# Fitting a minibinder to a polyphosphate kinase-2-related protein

This site on a bacterial polyphosphate kinase-2-related domain-containing protein poses a mixed chemical problem. A strand edge offers backbone hydrogen bonds, the helices around it present hydrophobic side chains, and a neighboring patch is rich in arginine and lysine. A binder has to cover the nonpolar surface while finding partners for any polar groups it takes out of water.

Target sequence: MGFCTQAQYKRFLKKVTTYEENFILDGGKTILLKLYFSVSKEEQARRFERRRNDPLRQWKLSEVDLQAQELWDEFTEKKRILLRKTHKKKSPWYVIRSDNKHLARRETMKLILSAVKYRGRSRTLNFKVDPEIVIPGDVEYKLMTKEKKKYGAALK

Starting minibinder, 67 residues: GEEPPIRRLIRRVRPIVDEALDDADADSGEIDLPDFDTPAILRLPASENDDYPTRYEDYKDYLRARS

A model of the two together, with the target as the first chain:
């Protein structure tokens, strides 16, 4: 879907949030949990480098790294717009910082277990997420907007 | 039913979360343009007794199907 103008993208996202609200209200049997698994620029480069340490492909490492860096700001801006336009009180985003997959799994499971009713759940049981790992979508896009204003681009 | 409900929920959901985290890792640009991040939607039953199947969807695909 890297084909439309930014205005077309924003208009499209408004339609999607209407659909999501209707889906959530219909029947009450389903919860939508919107998860943005976010990988830092450095960790993505590290994961890419690990894959590139295949001896048959070592000669292409720097060219692809540059391409990934050039596209990073564009995708980061799309993340900010996605969160800004589709984070709603009734259908919120949660950004999951996923550089450490073990911690991301643990904190995501806490979110899920907090959202679903099950027999024997204690009212005092609290699946508190780590705020360094799980960030509400509105908190995240507001920070990214401040960074864009201050630095000319959002930082992840 | 001998298994505690919370353990059954964990077993049902854990593979889906693992898949989502592996997808983020797998899209690091080995073939074409890399996907840097993975926006996803997880559809959960509201309670352990609801029949609605648990589903993971890549949010880009979710948006495309609604366009």
């Amino acid at each position: 879907m890297g084909f439309c103008t930014q205005a077309q993208y924003k208009r499209f996202l408004k339609k999607v949030t209407t659909y999501e609200e209707n889906f959530i209200l219909d029947g009450g049997k389903t919860i939508l949990l919107k998860l943005y698994f976010s990988v830092s620029k450095e960790e993505q480069a590290r994961r890419f480098e690990r894959r590139r340490n295949d001896p048959l492909r070592q000669w292409k490492l720097s060219e692809v790294d540059l391409q990934a860096q050039e596209l990073w700001d564009e995708f980061t801006e799309k993340k900010r717009i996605l969160l800004r336009k589709t984070h709603k009180k009734k259908s919120p985003w949660y950004v999951i910082r996923s550089d450490n997959k073990h911690l991301a799994r643990r904190e995501t499971m806490k979110l899920i277990l907090s959202a679903v009713k099950y027999r024997g759940r204690s009212r005092t049981l609290n699946f508190k997420v780590d705020p360094e790992i799980v960030i509400p979508g509105d908190v995240e896009y507001k920070l990214m907007t401040k960074e864009k204003k201050k630095y000319g681009a959002a930082l992840k | 039913g001998e298994e505690p409900p919370i353990r059954r929920l964990i077993r049902r959901v854990r593979p889906i979360v693992d898949e989502a985290l592996d997808d983020a890792d797998a899209d690091s640009g080995e073939i074409d343009l890399p996907d840097f991040d993975t926006p996803a939607i997880l559809r959960l039953p509201a309670s352990e007794n609801d029949d609605y199947p648990t589903r993971y969807e890549d949010y880009k695909d979710y948006l495309r199907a609604r366009s």

Every structure and outcome here is a computational prediction, and none comes from an experiment.

In the starting model, a binder strand beginning at T38 pairs with target residues I31 to F37. The binder's first helix lies against target M109 and L113, its second helix covers target F12, V16 and Y19, and an acidic loop approaches target R47, R50 and K101. Each round makes one or more replacements in the incumbent, the best design so far, and is judged against it.

## The acidic loop

Round 1 makes the replacement D35E, which is computed to be about neutral. Aspartate only grazes target Q44, while the longer glutamate reaches a salt bridge with target R47. Elsewhere, binder Y59 loses its hydrogen bond to target E20 and its contact with target W93, which may offset the gain. The starting design remains the incumbent.

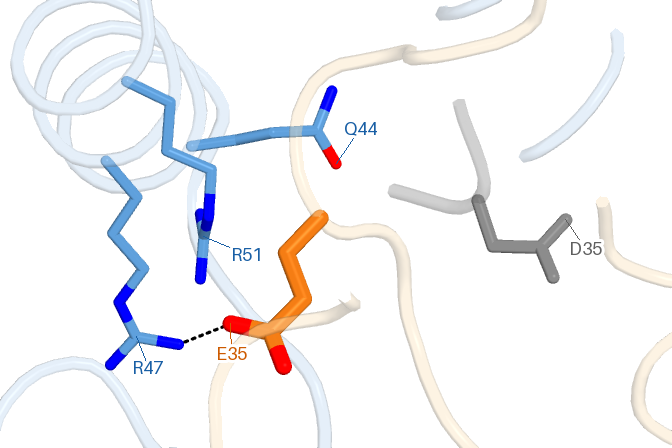
D35E is overlaid near target Q44, R47 and R51, with the old side chain in gray, the new one in orange and target residues in blue. Only one of the repeated predictions is pictured each time, with dashes for its possible hydrogen bonds; a bond that most other predictions lack is treated as absent in the text.

In round 2, E30V is computed to make essentially no difference. Neither side chain has a lasting contact with the target, which probably explains why removing a charge matters so little. The replacement is not kept.

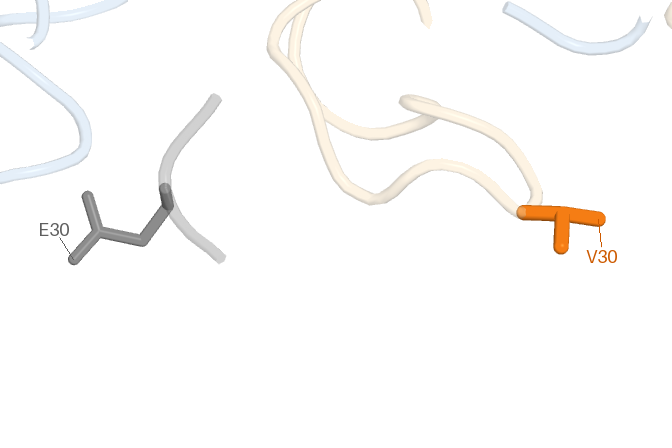
E30V is shown in overlay, with no target residue near enough to draw.

## The paired strand

Round 3 combines L44E, Y52G and L63M, and the set is computed to be unfavorable. In the incumbent, L44 pairs with the backbone of target I31 and rests against target L33, I112 and V116. Binder Y52 skims target K29 and T30, and binder L63 covers target F12, L13 and V16. The variant cannot be placed reliably. A carboxylate among nonpolar side chains is a plausible cause, but its effect is not isolated.

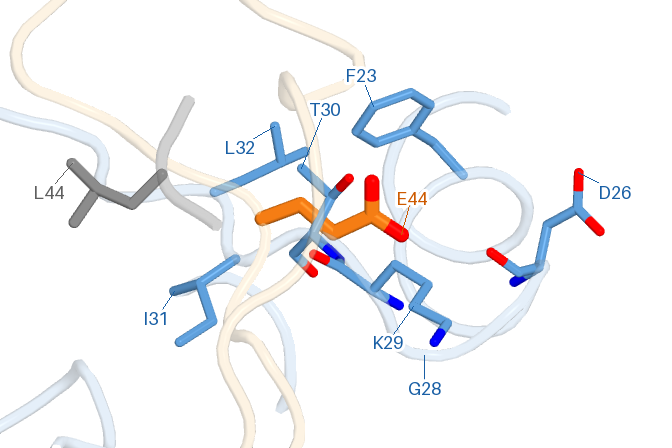
L44E is laid onto the earlier pose, beside target residues including K29, T30, I31 and L32.

D25E, L44A and Y59E, in round 4, are also computed to be unfavorable. The original D25 forms salt bridges with target R47, R50 and K101, while binder Y59 lies against target V16, K34, L82 and W93 and hydrogen bonds to target E20. No dependable arrangement emerges for the variant. Alanine may leave a hydrophobic gap at position 44, and glutamate at 59 would put a like charge near target E20.

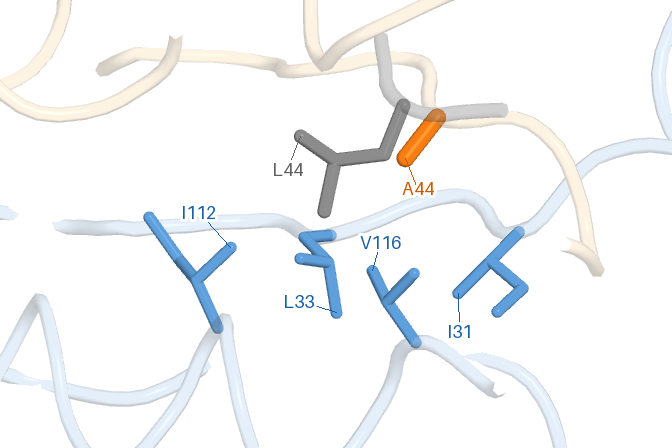
L44A is shown with target I31, L33, I112 and V116.

Round 5 introduces S28D, L42K and R64F, together computed to be unfavorable. Of the original residues, only L42 steadily engages the target, pairing with the backbone of its L33 and touching its I112. The variant's position is again uncertain. Burying lysine's charge is a reasonable suspect, although the other replacements could disturb the binder's own fold.

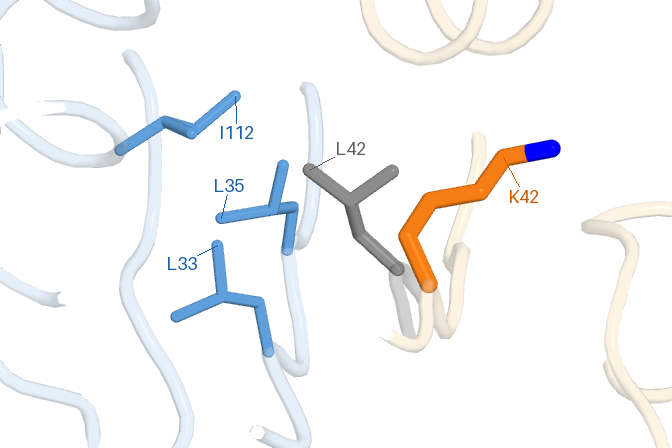
L42K is shown with target L33, L35 and I112.

In round 6, T38K is computed to be strongly favorable, and the variant becomes the incumbent. Threonine and lysine make the same backbone hydrogen bond with target F37. The new contacts arise elsewhere: binder R14 meets target M109, and binder L21 and D23 gain backbone hydrogen bonds to target K101 and R51, respectively. Lysine may help the neighboring helix and acidic loop settle, but its own contacts do not explain so large a gain.

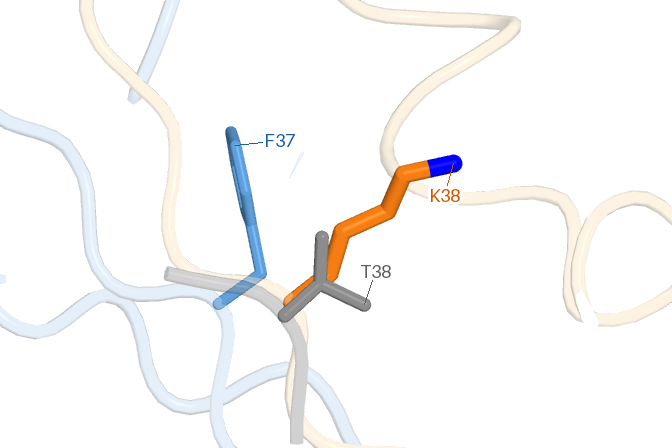
T38K is shown beside target F37.

## The ends of the strand and their loops

Round 7 tries P5E, P39L and S47W, a combination computed to be strongly unfavorable. In the incumbent, P5 touches target Y118, P39 sits against target Y36 and W93, and S47 meets target K117. The variant has no trustworthy placement. Proline restrains the backbone and fits well against aromatic rings, so losing both prolines could be costly, as could the bulk of tryptophan.

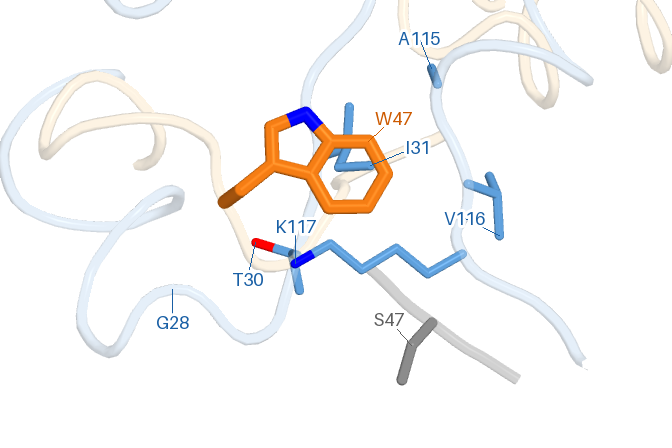
S47W is laid onto the earlier pose, near target residues including I31, V116 and K117.

The replacements of round 8, D32L, D37V and R66H, are computed to be unfavorable. Binder D37 hydrogen bonds to target Y36, S38 and the backbone of V39, and forms a salt bridge with target K156. Valine has no polar side-chain group and only brushes target F37 and S38. Binder position 32 stays free of the target, while H66 keeps contact with target Y19 and adds F12. The lost aspartate network is the likeliest cause, though it is not tested alone.

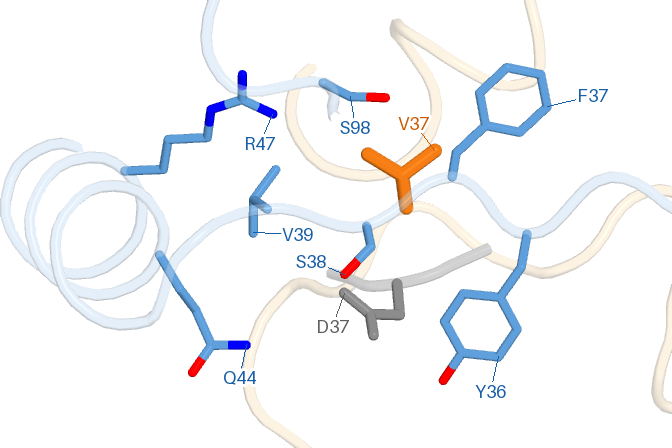
D37V is shown among target residues including Y36, F37, S38 and V39.

Round 9 brings D22K, P45A and A46Q, and the result is computed to be unfavorable. Binder positions 22 and 45 make only glancing contact before and after. Binder A46 bridges the backbones of target K29 and K117, whereas glutamine keeps only the bond to K29. Binder E48 also loses its backbone bond to target K117 and its contact with target Y118. The loop may fit less well with a larger residue or without its proline.

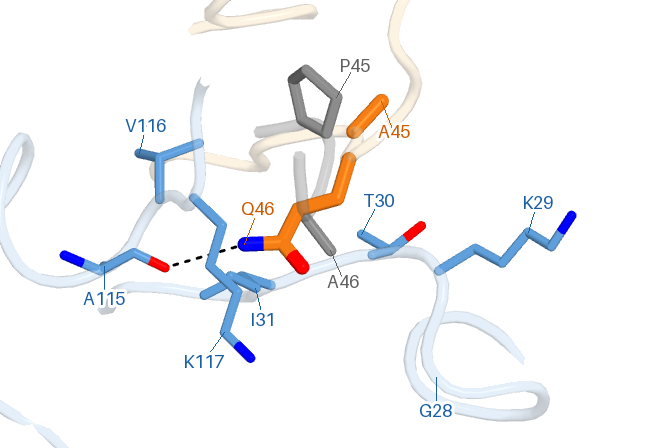
A46Q and P45A are shown with target G28 to I31 and A115 to K117.

In round 10, L44I is computed to be unfavorable. Isoleucine retains the backbone bond to target I31 and the contact with target V116, and adds packing against target I31 and L33. Farther away, binder L9 leaves target Y118, and binder D23 loses its links to target R51 and K101. The local contacts do not explain the outcome, though branching next to the backbone may alter how the binder sits.

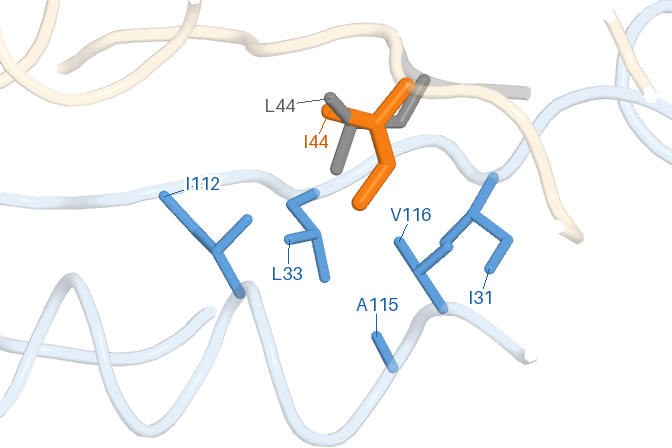
L44I is shown with target I31, L33, I112, A115 and V116.

## The flanking helices and the long loop

Round 11 combines I10M, L33F and F36L, which are computed to be strongly unfavorable. Methionine keeps isoleucine's contacts with target M109 and L113, while binder position 33 loses its light touch on target V64, L71 and F75. Binder F36 lies among target V39, Q44, R47, F48 and R51; leucine reaches target Q44, F48 and A68 but neither arginine. Aromatic rings can stack against arginine, so losing this ring may account for part of the penalty.

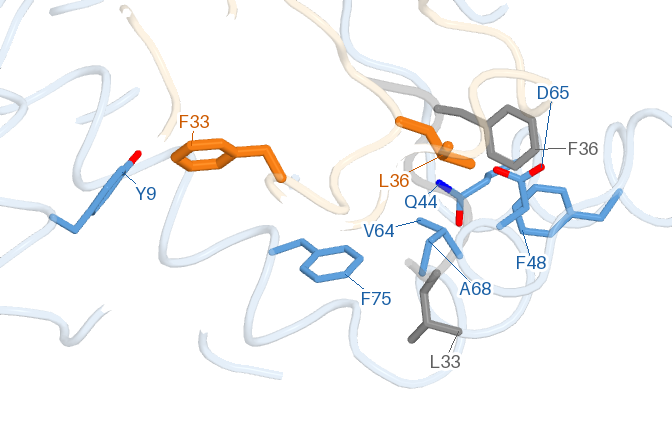
F36L and L33F are shown with target residues including Q44, F48, V64, A68 and F75.

S67N, in round 12, is computed to be unfavorable. The terminal serine touches target F12, but asparagine finds no stable partner. Binder Y59 also loses its hydrogen bond to target E20 and its contact with target K34, and binder L63 parts from target L13. This suggests that the terminal residue influences how the second helix sits.

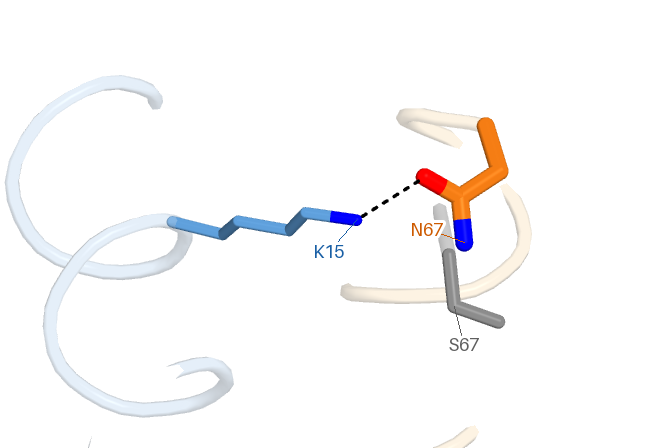
S67N is shown in overlay near target K15.

Round 13 tests A26E, and it too is computed to be unfavorable. Alanine lies at the edge of target R51, whereas the new residue makes a backbone hydrogen bond to target K60. The binder strand gains contact with target L35 and F37, but binder P39 leaves target Y36, binder A46 loses its bond to target K117, and binder D50 stops resting on target K29. These scattered changes offer no clear cause.

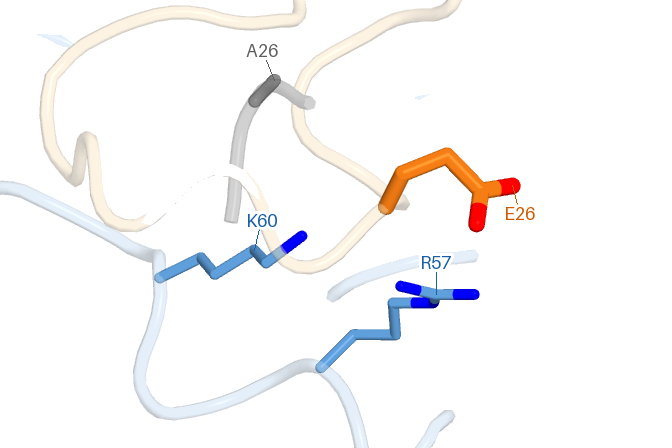
A26E is shown in overlay with target R57 and K60.

In round 14, I6F, D35E and D50N are computed to be favorable, and all three join K38 in the new incumbent. Binder I6 scarcely reaches target L113, Y118 and F127. The larger phenylalanine presses against them and against target G120, R121 and L125, and its backbone bonds to that of target R119. Binder position 35 touches target F75 as before, and N50 trades a salt bridge with target K29 for a hydrogen bond to its backbone.

Binder P45 and Y52 also gain hydrogen bonds to target Y118 and D26, respectively, while the first helix gives up some contact with target V116 and M109. The bond between binder D23 and target R51 disappears here too, so its loss in earlier rounds is a weak explanation for them. Filling the hydrophobic pocket is an attractive reason for the gain, but I6F is not isolated.

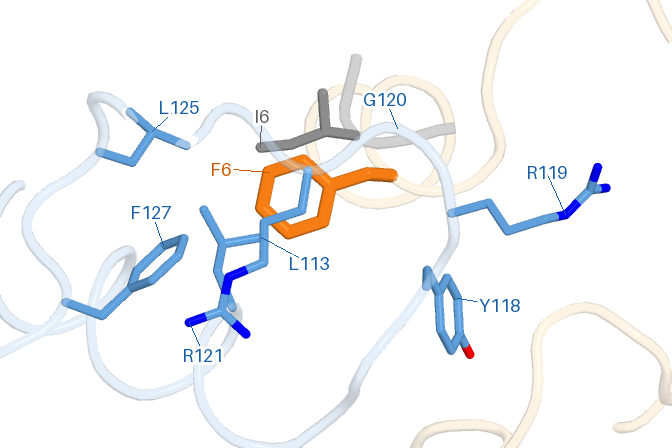
I6F is shown with target L113, Y118 to R121, L125 and F127.

## The strand beside the target's aromatic residues

Round 15 makes the replacement K38Q, computed to be strongly unfavorable. Glutamine preserves the backbone bond with target F37 but loses lysine's packing against that residue. The binder shifts, and despite some new contacts, its P5 and F6 lose their links to target R119, and F6 leaves target G120. Since lysine outperforms both threonine and glutamine, its length or charge probably matters, although it forms no modelled salt bridge with the target.

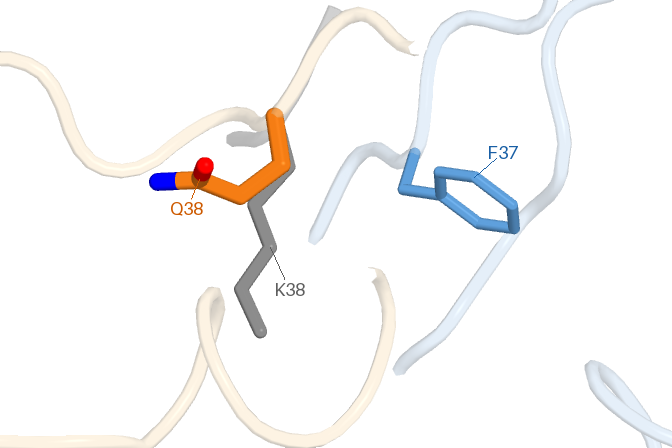
K38Q is shown beside target F37.

P5R, G29E and P39Q, in round 16, are computed to be strongly unfavorable. Binder R5 keeps proline's contact with target Y118 but not R119, position 29 remains unengaged, and Q39 still meets target Y36 and W93. The binder again shifts: its D22 gains a salt bridge with target R51, but its F6 loses the bond to target R119 and its P34 leaves target F75. Lost proline rigidity may be responsible, though replacing glycine could also strain the loop.

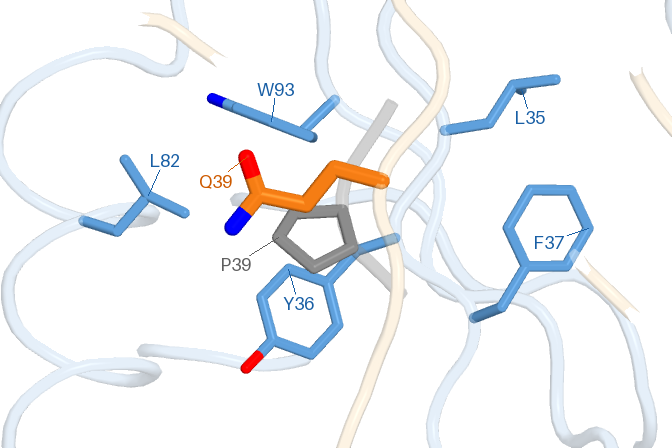
P39Q is shown with target L35, Y36, F37, L82 and W93.

## The whole interface

The best design is the incumbent from round 14, carrying I6F, D35E, T38K and D50N. Relative to the start it is computed to be strongly favorable, and its interface is predicted with confidence.

Final sequence: GEEPPFRRLIRRVRPIVDEALDDADADSGEIDLPEFDKPAILRLPASENNDYPTRYEDYKDYLRARS

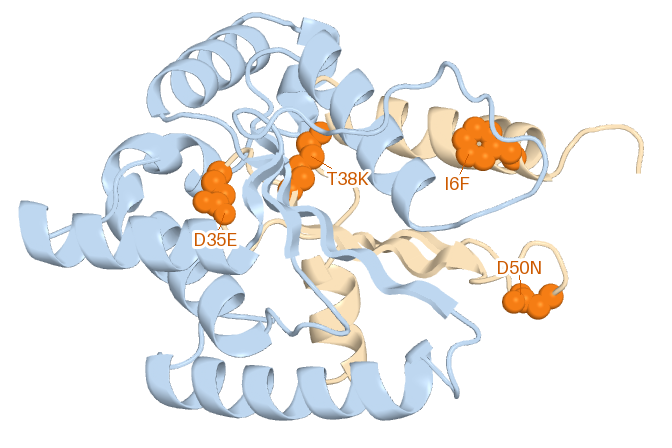
The final complex shows the target in pale blue and the binder in pale orange, with side chains that differ from the start as orange spheres.

The predictions favor a binder strand paired with target I31 to F37, with lysine at binder position 38 and leucine at 44. Single replacements support both choices, as they support alanine over glutamate at 26 and serine over asparagine at 67.

Evidence from combined replacements is less direct. It points to phenylalanine at binder position 6 for the pocket around target Y118 and F127, an aromatic ring at 36 beside the target's arginines, aspartate at 37 for its polar network, leucine at 42 and a small residue at 46. In the model, the first helix also supplies aliphatic side chains, binder Y59, Y62 and L63 cover the other flank, and binder D23 and D25 meet the basic patch.

The predictions generally disfavor variants that put charges at the strand's hydrophobic positions or remove the prolines at binder positions 5 and 39. They also caution against trusting an added contact alone, since a local gain can come with losses across the interface.